# A helical minibinder against an ABM domain-containing protein

The starting design is a 94-residue minibinder that lays its second helix across an ABM domain-containing protein from Actinomycetota, with its third helix alongside. All structures and effects on binding described here are computational predictions, not measurements.

Target sequence: MAGFVQIIEMKTSRYDEVDKLTDEWRAQTQGRRATGRAMVTKDRDTPNTYVVVVEFPSHEAAMKNNDLPETAQFAEQMAKLCDAPPTFRNLDLEKVESD

Starting design: NEFEKELAKMDIKELEKALAGAEAALAFLFGFYSGKLEYAIEKGSSEEEFRKIIRQYRKASKDIAKEYFRIKAALAKKNGEEFDLEEELDEVDQ

This is the structural model for those sequences.
Amino acid sequence: MAGFVQIIEMKTSRYDEVDKLTDEWRAQTQGRRATGRAMVTKDRDTPNTYVVVVEFPSHEAAMKNNDLPETAQFAEQMAKLCDAPPTFRNLDLEKVESD
Amino acid sequence: NEFEKELAKMDIKELEKALAGAEAALAFLFGFYSGKLEYAIEKGSSEEEFRKIIRQYRKASKDIAKEYFRIKAALAKKNGEEFDLEEELDEVDQ
């Protein structure tokens, strides 16, 4: 059950390298991340732009993930592959509606 | 060092891309650690936890700032320009 959502926007011409780093980070941190679903999207209208939506059970869970040394290193390495600083939105889940 | 050896192999376009990456990483570090500090304030974290976050930010930002200036120095060399790398690195360590 998600209570917190992080949205990450990346502008990069090197997404394949970012994807490889992500795979390595996921392997290094298996069982320790407390993440839920992560959805990677590519912006249809803006070139080289990707938006990742990551679900966490809570803000605390997201912060514990950030405290992993591997996560800080991964995020720093990912940012180096970007054409501009990635942006982050940290959002509390207010309501879930489904059909 | 190994980083400087890799920079020496790069052309100007590659160095400019590396510089943009270092800038992006510095901006990321500011946002990342700002978020941790905001969370610590919200939950009323101890002064020691707050100081730990500050120490982590200072260490990480110093490391990237040094990379930034080494890239600037490599670019200056390719352009035939002078750049006082040792002075910049000394200022980062302050």

Along binder helix 2, K17 hydrogen-bonds to target S13, while A24 and A27 rest against the target loop around P85. Binder F28 lies among target A75, E76, A79 and F88. Farther on, binder F32 and K36 meet target N66, K36 also pairs with target D67, and binder Y39 covers target H59, E60 and M63. From helix 3, I64 touches target E76 and E67 forms a salt bridge with target K80. Each design is made from, and compared with, the best so far, called the incumbent.

## The middle of helix 2

Introduced into the binder, F28M/F32I gives a lower predicted affinity. No reliable pose emerges, so the new contacts are unknown. Two aromatic rings are removed, one beside target A79 and F88 and one against target N66, and their broad packing surfaces may be hard to replace. The starting design remains the incumbent.

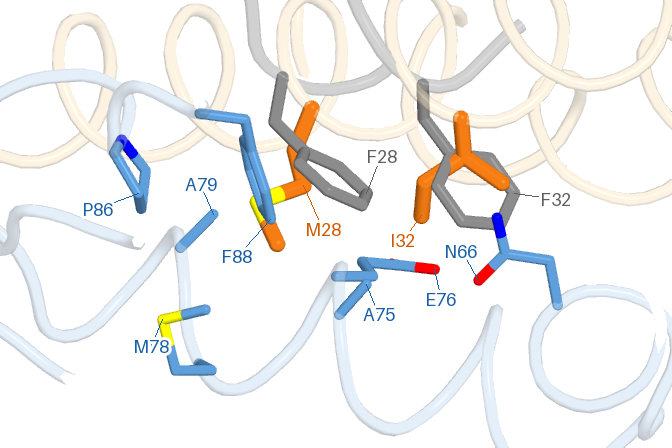
F28M/F32I near target N66, A75, A79 and F88, with old side chains in gray, new ones in orange and target residues in blue. The close-ups each come from a single predicted structure, whose polar contacts are dashed; only those that persist from model to model count as bonds in the text.

With F32Y/G35D applied, binding is predicted to be enhanced. Binder Y32 still packs against target N66, but also hydrogen-bonds to its backbone and reaches target A72 and A75. Where glycine had no lasting contact, D35 meets target F88 and hydrogen-bonds to target N90. Either new polar group could account for the gain, and both substitutions are carried forward.

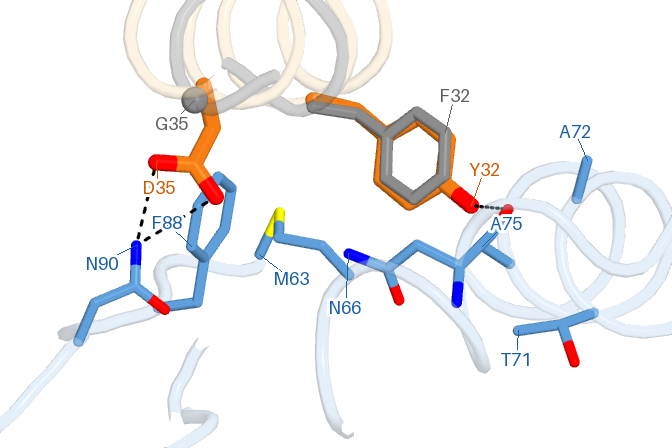
F32Y/G35D beside target N66, A72, A75, F88 and N90.

## Helices 2 and 3 along the target's helices

When A24G/E67D is modeled, the complex is strongly destabilized and has no dependable pose. Glycine removes the methyl group that lay on target A84 and P85, and aspartate shortens the side chain that reached target K80. Either change could be responsible.

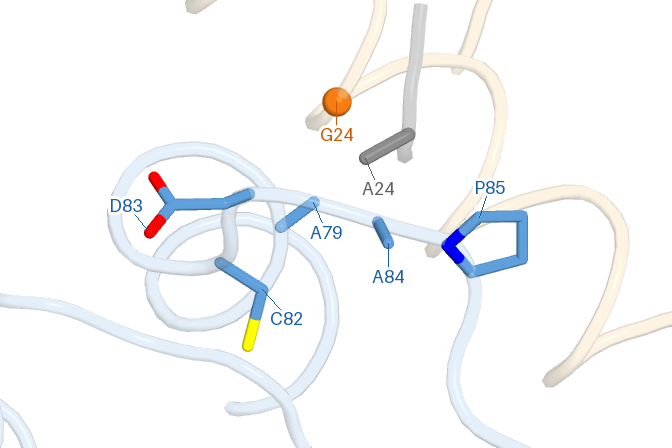
A24G beside target C82, A84 and P85.

For F28Y/F69Y, predicted affinity falls far below the incumbent's, and the binder cannot be placed with confidence. Binder F28 sat among target A75, A79, P86 and F88, nonpolar surroundings where a hydroxyl might lack a partner. Binder F69 had no steady target contact, although changing it could affect the fold.

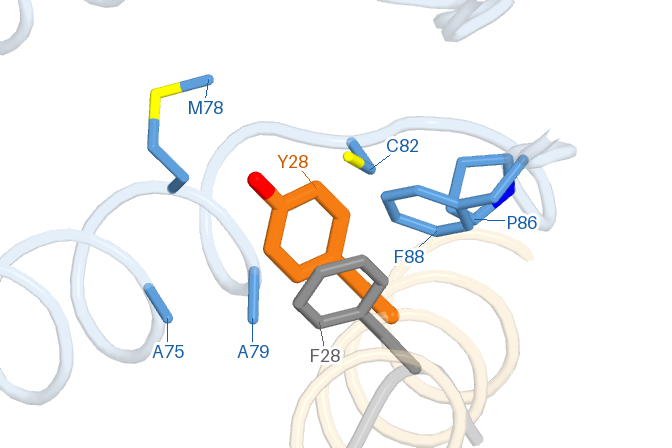
F28Y among target A75, M78, A79, P86 and F88.

The sequence containing E42D/E67D is predicted to bind much more loosely, without a settled pose. Both substitutions keep the charge and shorten the side chain. Binder E42 only grazed target H59, whereas E67 paired with target K80, so lost reach at 67 is a plausible but unisolated cause.

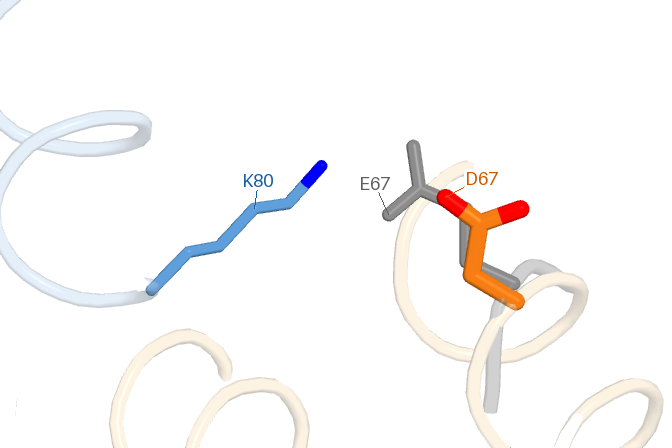
E67D and target K80.

Against the target, the Y39F/E67I form is computed to perform far worse than the incumbent. It removes the hydroxyl from the ring lying on target H59, E60 and M63, along with the charge facing target K80. Both sites may prefer a polar group, but there is no trustworthy pose to confirm this.

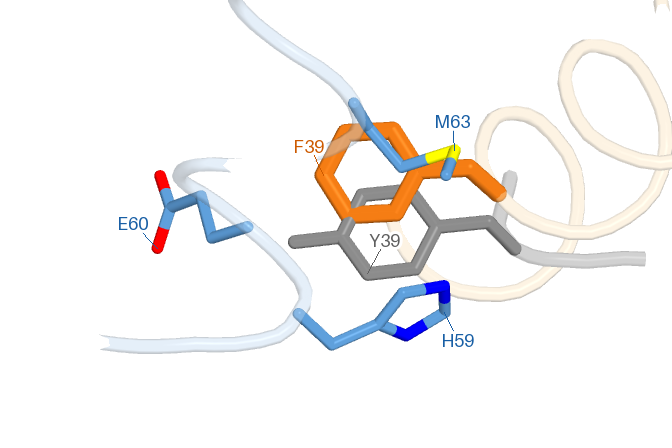
Y39F against target H59, E60 and M63.

Introducing A25L/E42D severely compromises predicted affinity and leaves the pose uncertain. Binder A25 fitted against target A79 and K80, where leucine may be too large. A cost from E42D, near target H59, cannot be excluded.

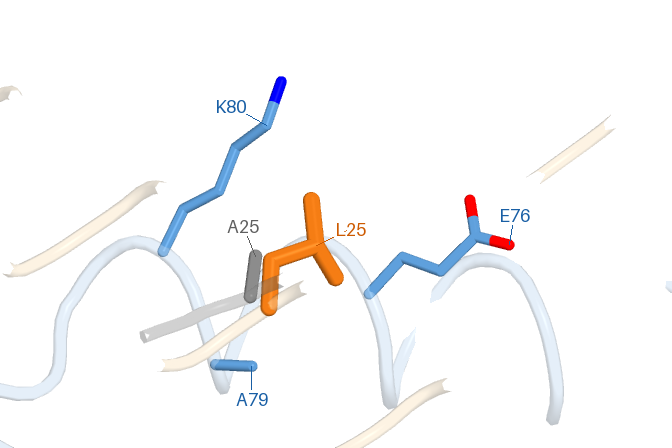
A25L facing target E76, A79 and K80.

With G21W/A27I applied, modeled binding is greatly reduced, and no clear arrangement is found. Binder G21 skimmed target A79, K80 and C82, and A27 rested on target P85. Added bulk at either position could hold the helix away from the target.

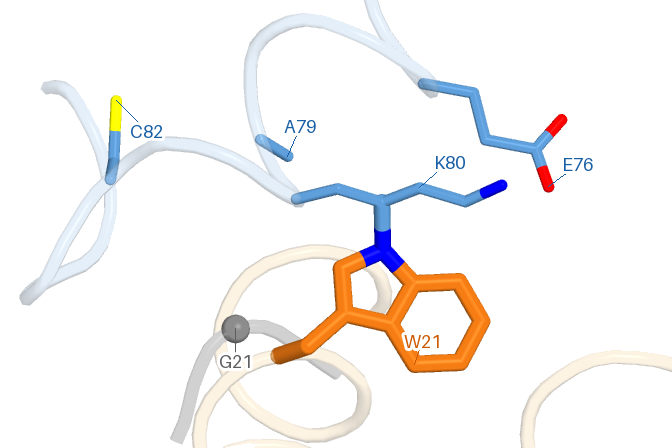
G21W near target A79, K80 and C82.

When K17Q/Y32I is modeled, the complex is about as stable as before. Binder Q17 loses the hydrogen bond to target S13, and I32 trades tyrosine's contacts with target N66, A72 and A75 for packing on target F88. Binder F28 also gains target M78. New nonpolar packing may offset the lost hydrogen bonds, but the incumbent stays.

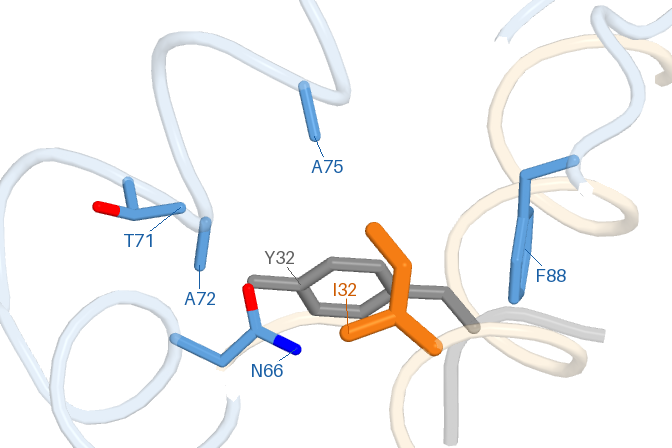
Y32I with target N66, A72, A75 and F88.

For A25Y/Y39V, predicted affinity is sharply diminished, with no credible pose. A large ring replaces the methyl group facing target A79 and K80, while a short side chain replaces the ring on target H59, E60 and M63. Crowding at 25 would agree with the A25L design, though lost packing at 39 is also plausible.

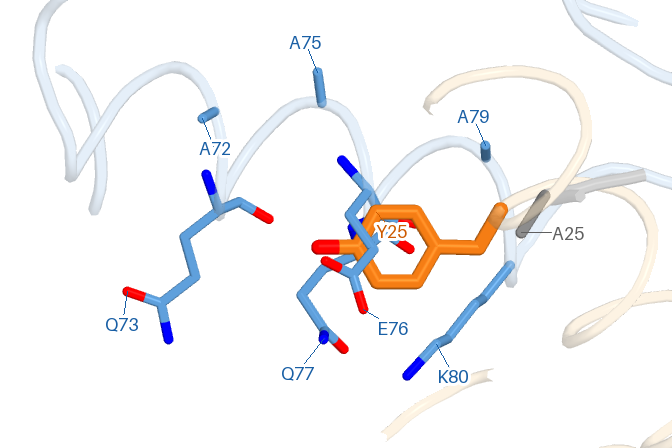
A25Y laid onto the incumbent's pose, near target E76, A79 and K80.

## The target's C82 to P86 loop and the surface near N90

The sequence containing G21R/E82P is predicted to bind more tightly. Binder R21 forms a salt bridge with target D83, while binder A24 gains target C82 and F28 gains target M78 and C82. Binder P82 lies in a loop and, like the glutamate it replaces, makes no stable target contact. The new charge pair is the likelier cause, though it is not isolated. The bridge from binder E67 to target K80 disappears, so it seems dispensable here. This design becomes the incumbent.

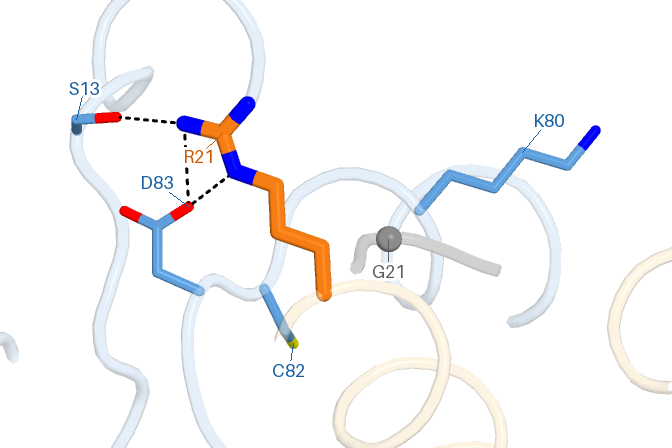
G21R with target S13, K80, C82 and D83.

The A27V/Y33R form performs far worse than the incumbent in prediction and finds no reliable pose. Valine, like isoleucine earlier, puts a branched side chain with weaker helix preference where alanine met target P85. Binder Y33 only brushed target A72 and E76, but its replacement may also matter.

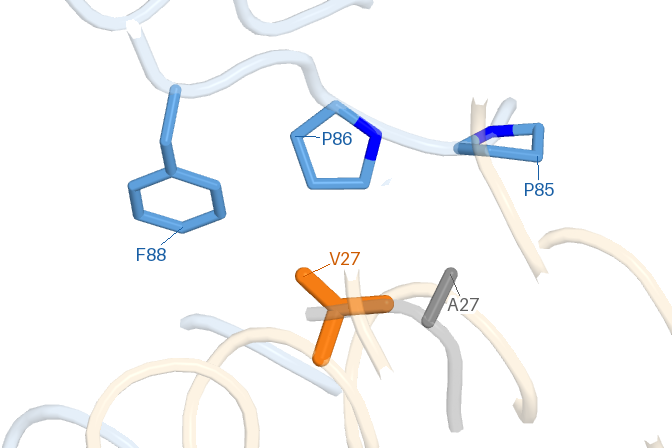
A27V laid onto the incumbent's pose, beside target P85, P86 and F88.

Introduced into the binder, A24W/E42Y gives a much lower predicted affinity and an unresolved pose. Binder A24 nestled against target C82, A84 and P85, probably leaving too little room for tryptophan. The contribution of Y42, near target H59, is unknown.

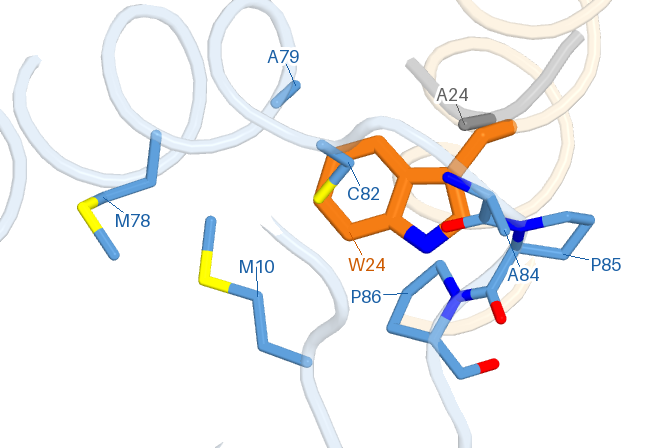
A24W laid onto the incumbent's pose, among target M10, M78, C82, A84 and P85.

With R21N/D35W applied, binding is expected to be reduced. Binder N21 loses the salt bridge and scarcely reaches target D83. W35 gives up aspartate's hydrogen bonds to target Q6 and N90, spreads over target F4, Q6, H59, A62, M63, N66 and N90, and hydrogen-bonds to H59. The broader contact apparently does not repay the polar interactions lost.

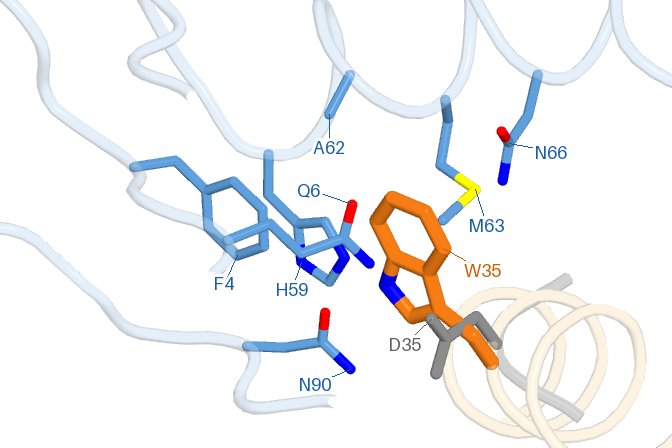
D35W among target F4, Q6, H59, M63 and N90.

When A24S/Y32W is modeled, the complex is greatly destabilized. Binder S24 hydrogen-bonds to the backbone of target A84 but leaves target C82. W32 keeps packing on target N66 and A75 while losing T71, A72 and the backbone hydrogen bond. Binder F28 also parts from target M78 and C82, suggesting that the larger side chains disturb the seating of the helix.

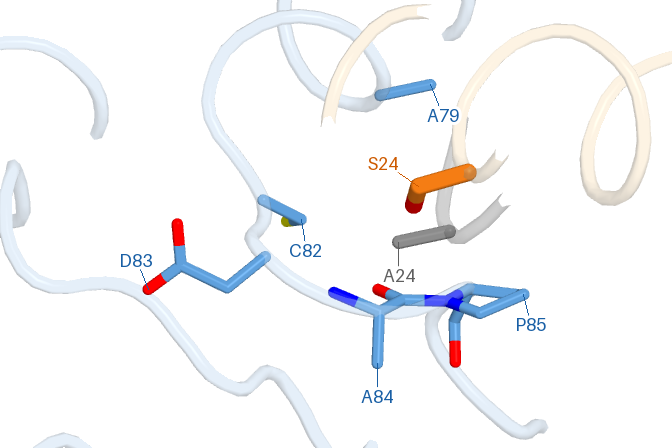
A24S next to target C82, A84 and P85.

For A24G/S61T, predicted affinity improves over the incumbent. Binder G24 only grazes the target loop, and position 61 has no steady target contact before or after. Elsewhere, binder E23 gains target P85, L29 gains target A75 and K43 pairs with target D67, while Y39 leaves target H59. Removing the methyl group may let the helix settle differently. The earlier loss with A24G may therefore reflect E67D or the different background. Both substitutions are kept.

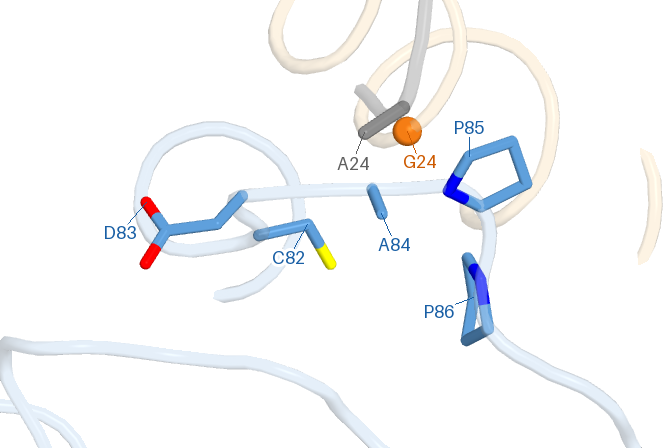
A24G along the target loop from C82 to P86.

## Helix 3 away from the target

The sequence containing K66I/I71T is predicted to bind about as tightly as the incumbent. Neither binder position holds a contact with the target before or after, which fits the neutral result. The pair is not adopted.

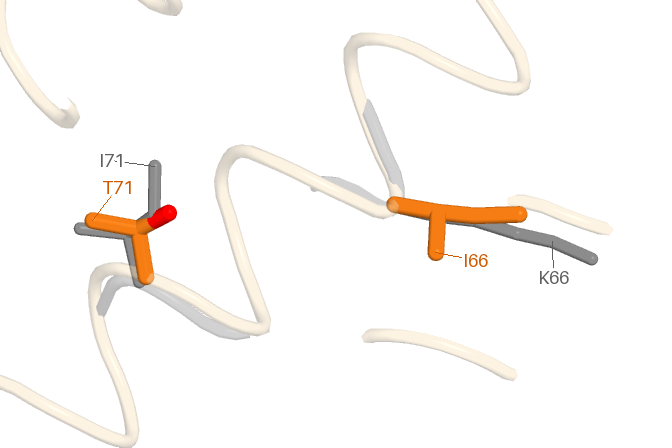
K66I/I71T, with no target residue close enough to be drawn.

## The flanks of the helix 2 contact

Against the target, the G24M/E42S form is computed to perform far worse, with no well-defined pose. Methionine presumably crowds the loop around target A84 and P85, as tryptophan may have done. Again, a simultaneous change at binder 42, near target H59, prevents a firm attribution.

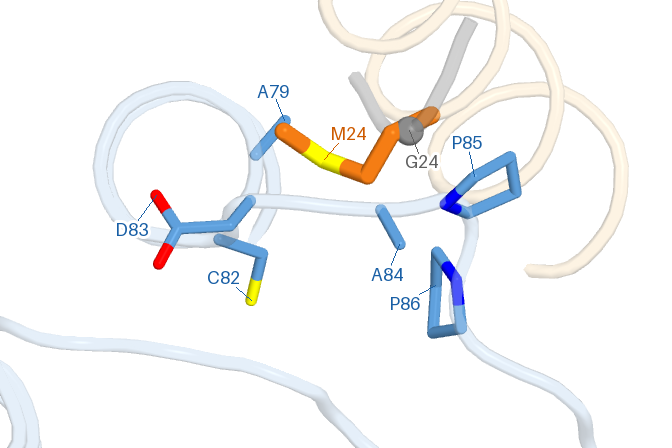
G24M beside target A79, C82, A84 and P85.

Introducing E23W/D35W lowers predicted affinity. Binder W23 rests on target P85 as glutamate did, and W35 again covers the patch around target Q6, H59 and M63. The hydrogen bond from binder 35 to target N90 is lost, as are that from Y32 to the backbone of target A72 and the bridge from K43 to target D67. These losses may outweigh the added packing, and the incumbent stands.

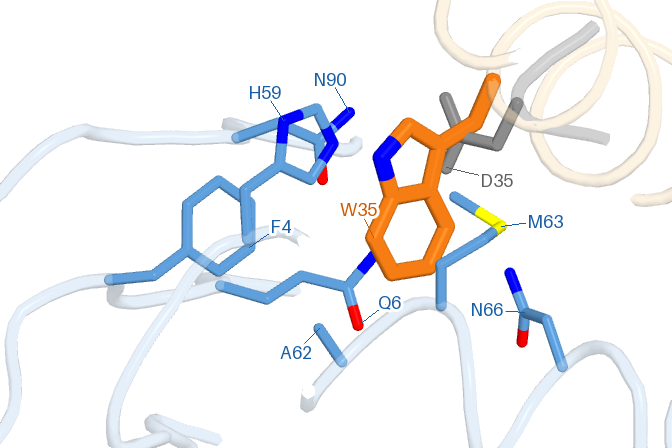
D35W with target Q6, H59, A62, M63, N66 and N90.

## What the target wants from a binder

The best design overall carries G21R/A24G/F32Y/G35D/S61T/E82P. It has a confidently modeled interface and is predicted to bind far better than the start.

Final design: NEFEKELAKMDIKELEKALARAEGALAFLFGYYSDKLEYAIEKGSSEEEFRKIIRQYRKATKDIAKEYFRIKAALAKKNGEPFDLEEELDEVDQ

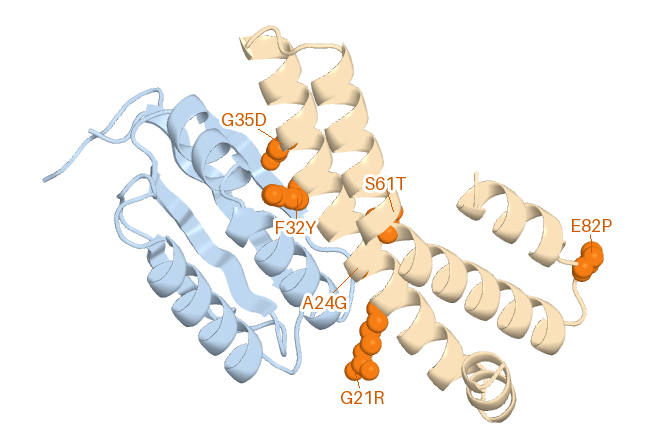
The whole final complex, with the target in pale blue, the binder in pale orange and side chains that differ from the start as orange spheres.

The predictions favor a helix with a nonpolar center and charged flanks. At the center, binder F28 packs among target A75, M78, A79, C82, P86 and F88, supported by binder L29. Tyrosine at 32 combines packing with hydrogen bonds to the backbone of target N66 and A72, although isoleucine is tolerated in one design. Aspartate at 35 supplies a compact partner for target N90, and the ring of binder Y39 covers target E60 and M63. On the flanks, long basic side chains meet target acids: binder R21 reaches D83, and binder K36 and K43 reach D67.

Where the helix passes close to target A79 and the P85 loop, the predictions favor small residues, with glycine at 24 and alanine at 25 and 27. They disfavor designs that add bulk there, replace F28 or Y39, or put tryptophan at 32 or 35. Every design altering binder E42 or E67 also fares poorly, which the final contacts do not explain. Because substitutions come in pairs throughout, each of these single-position preferences remains an inference.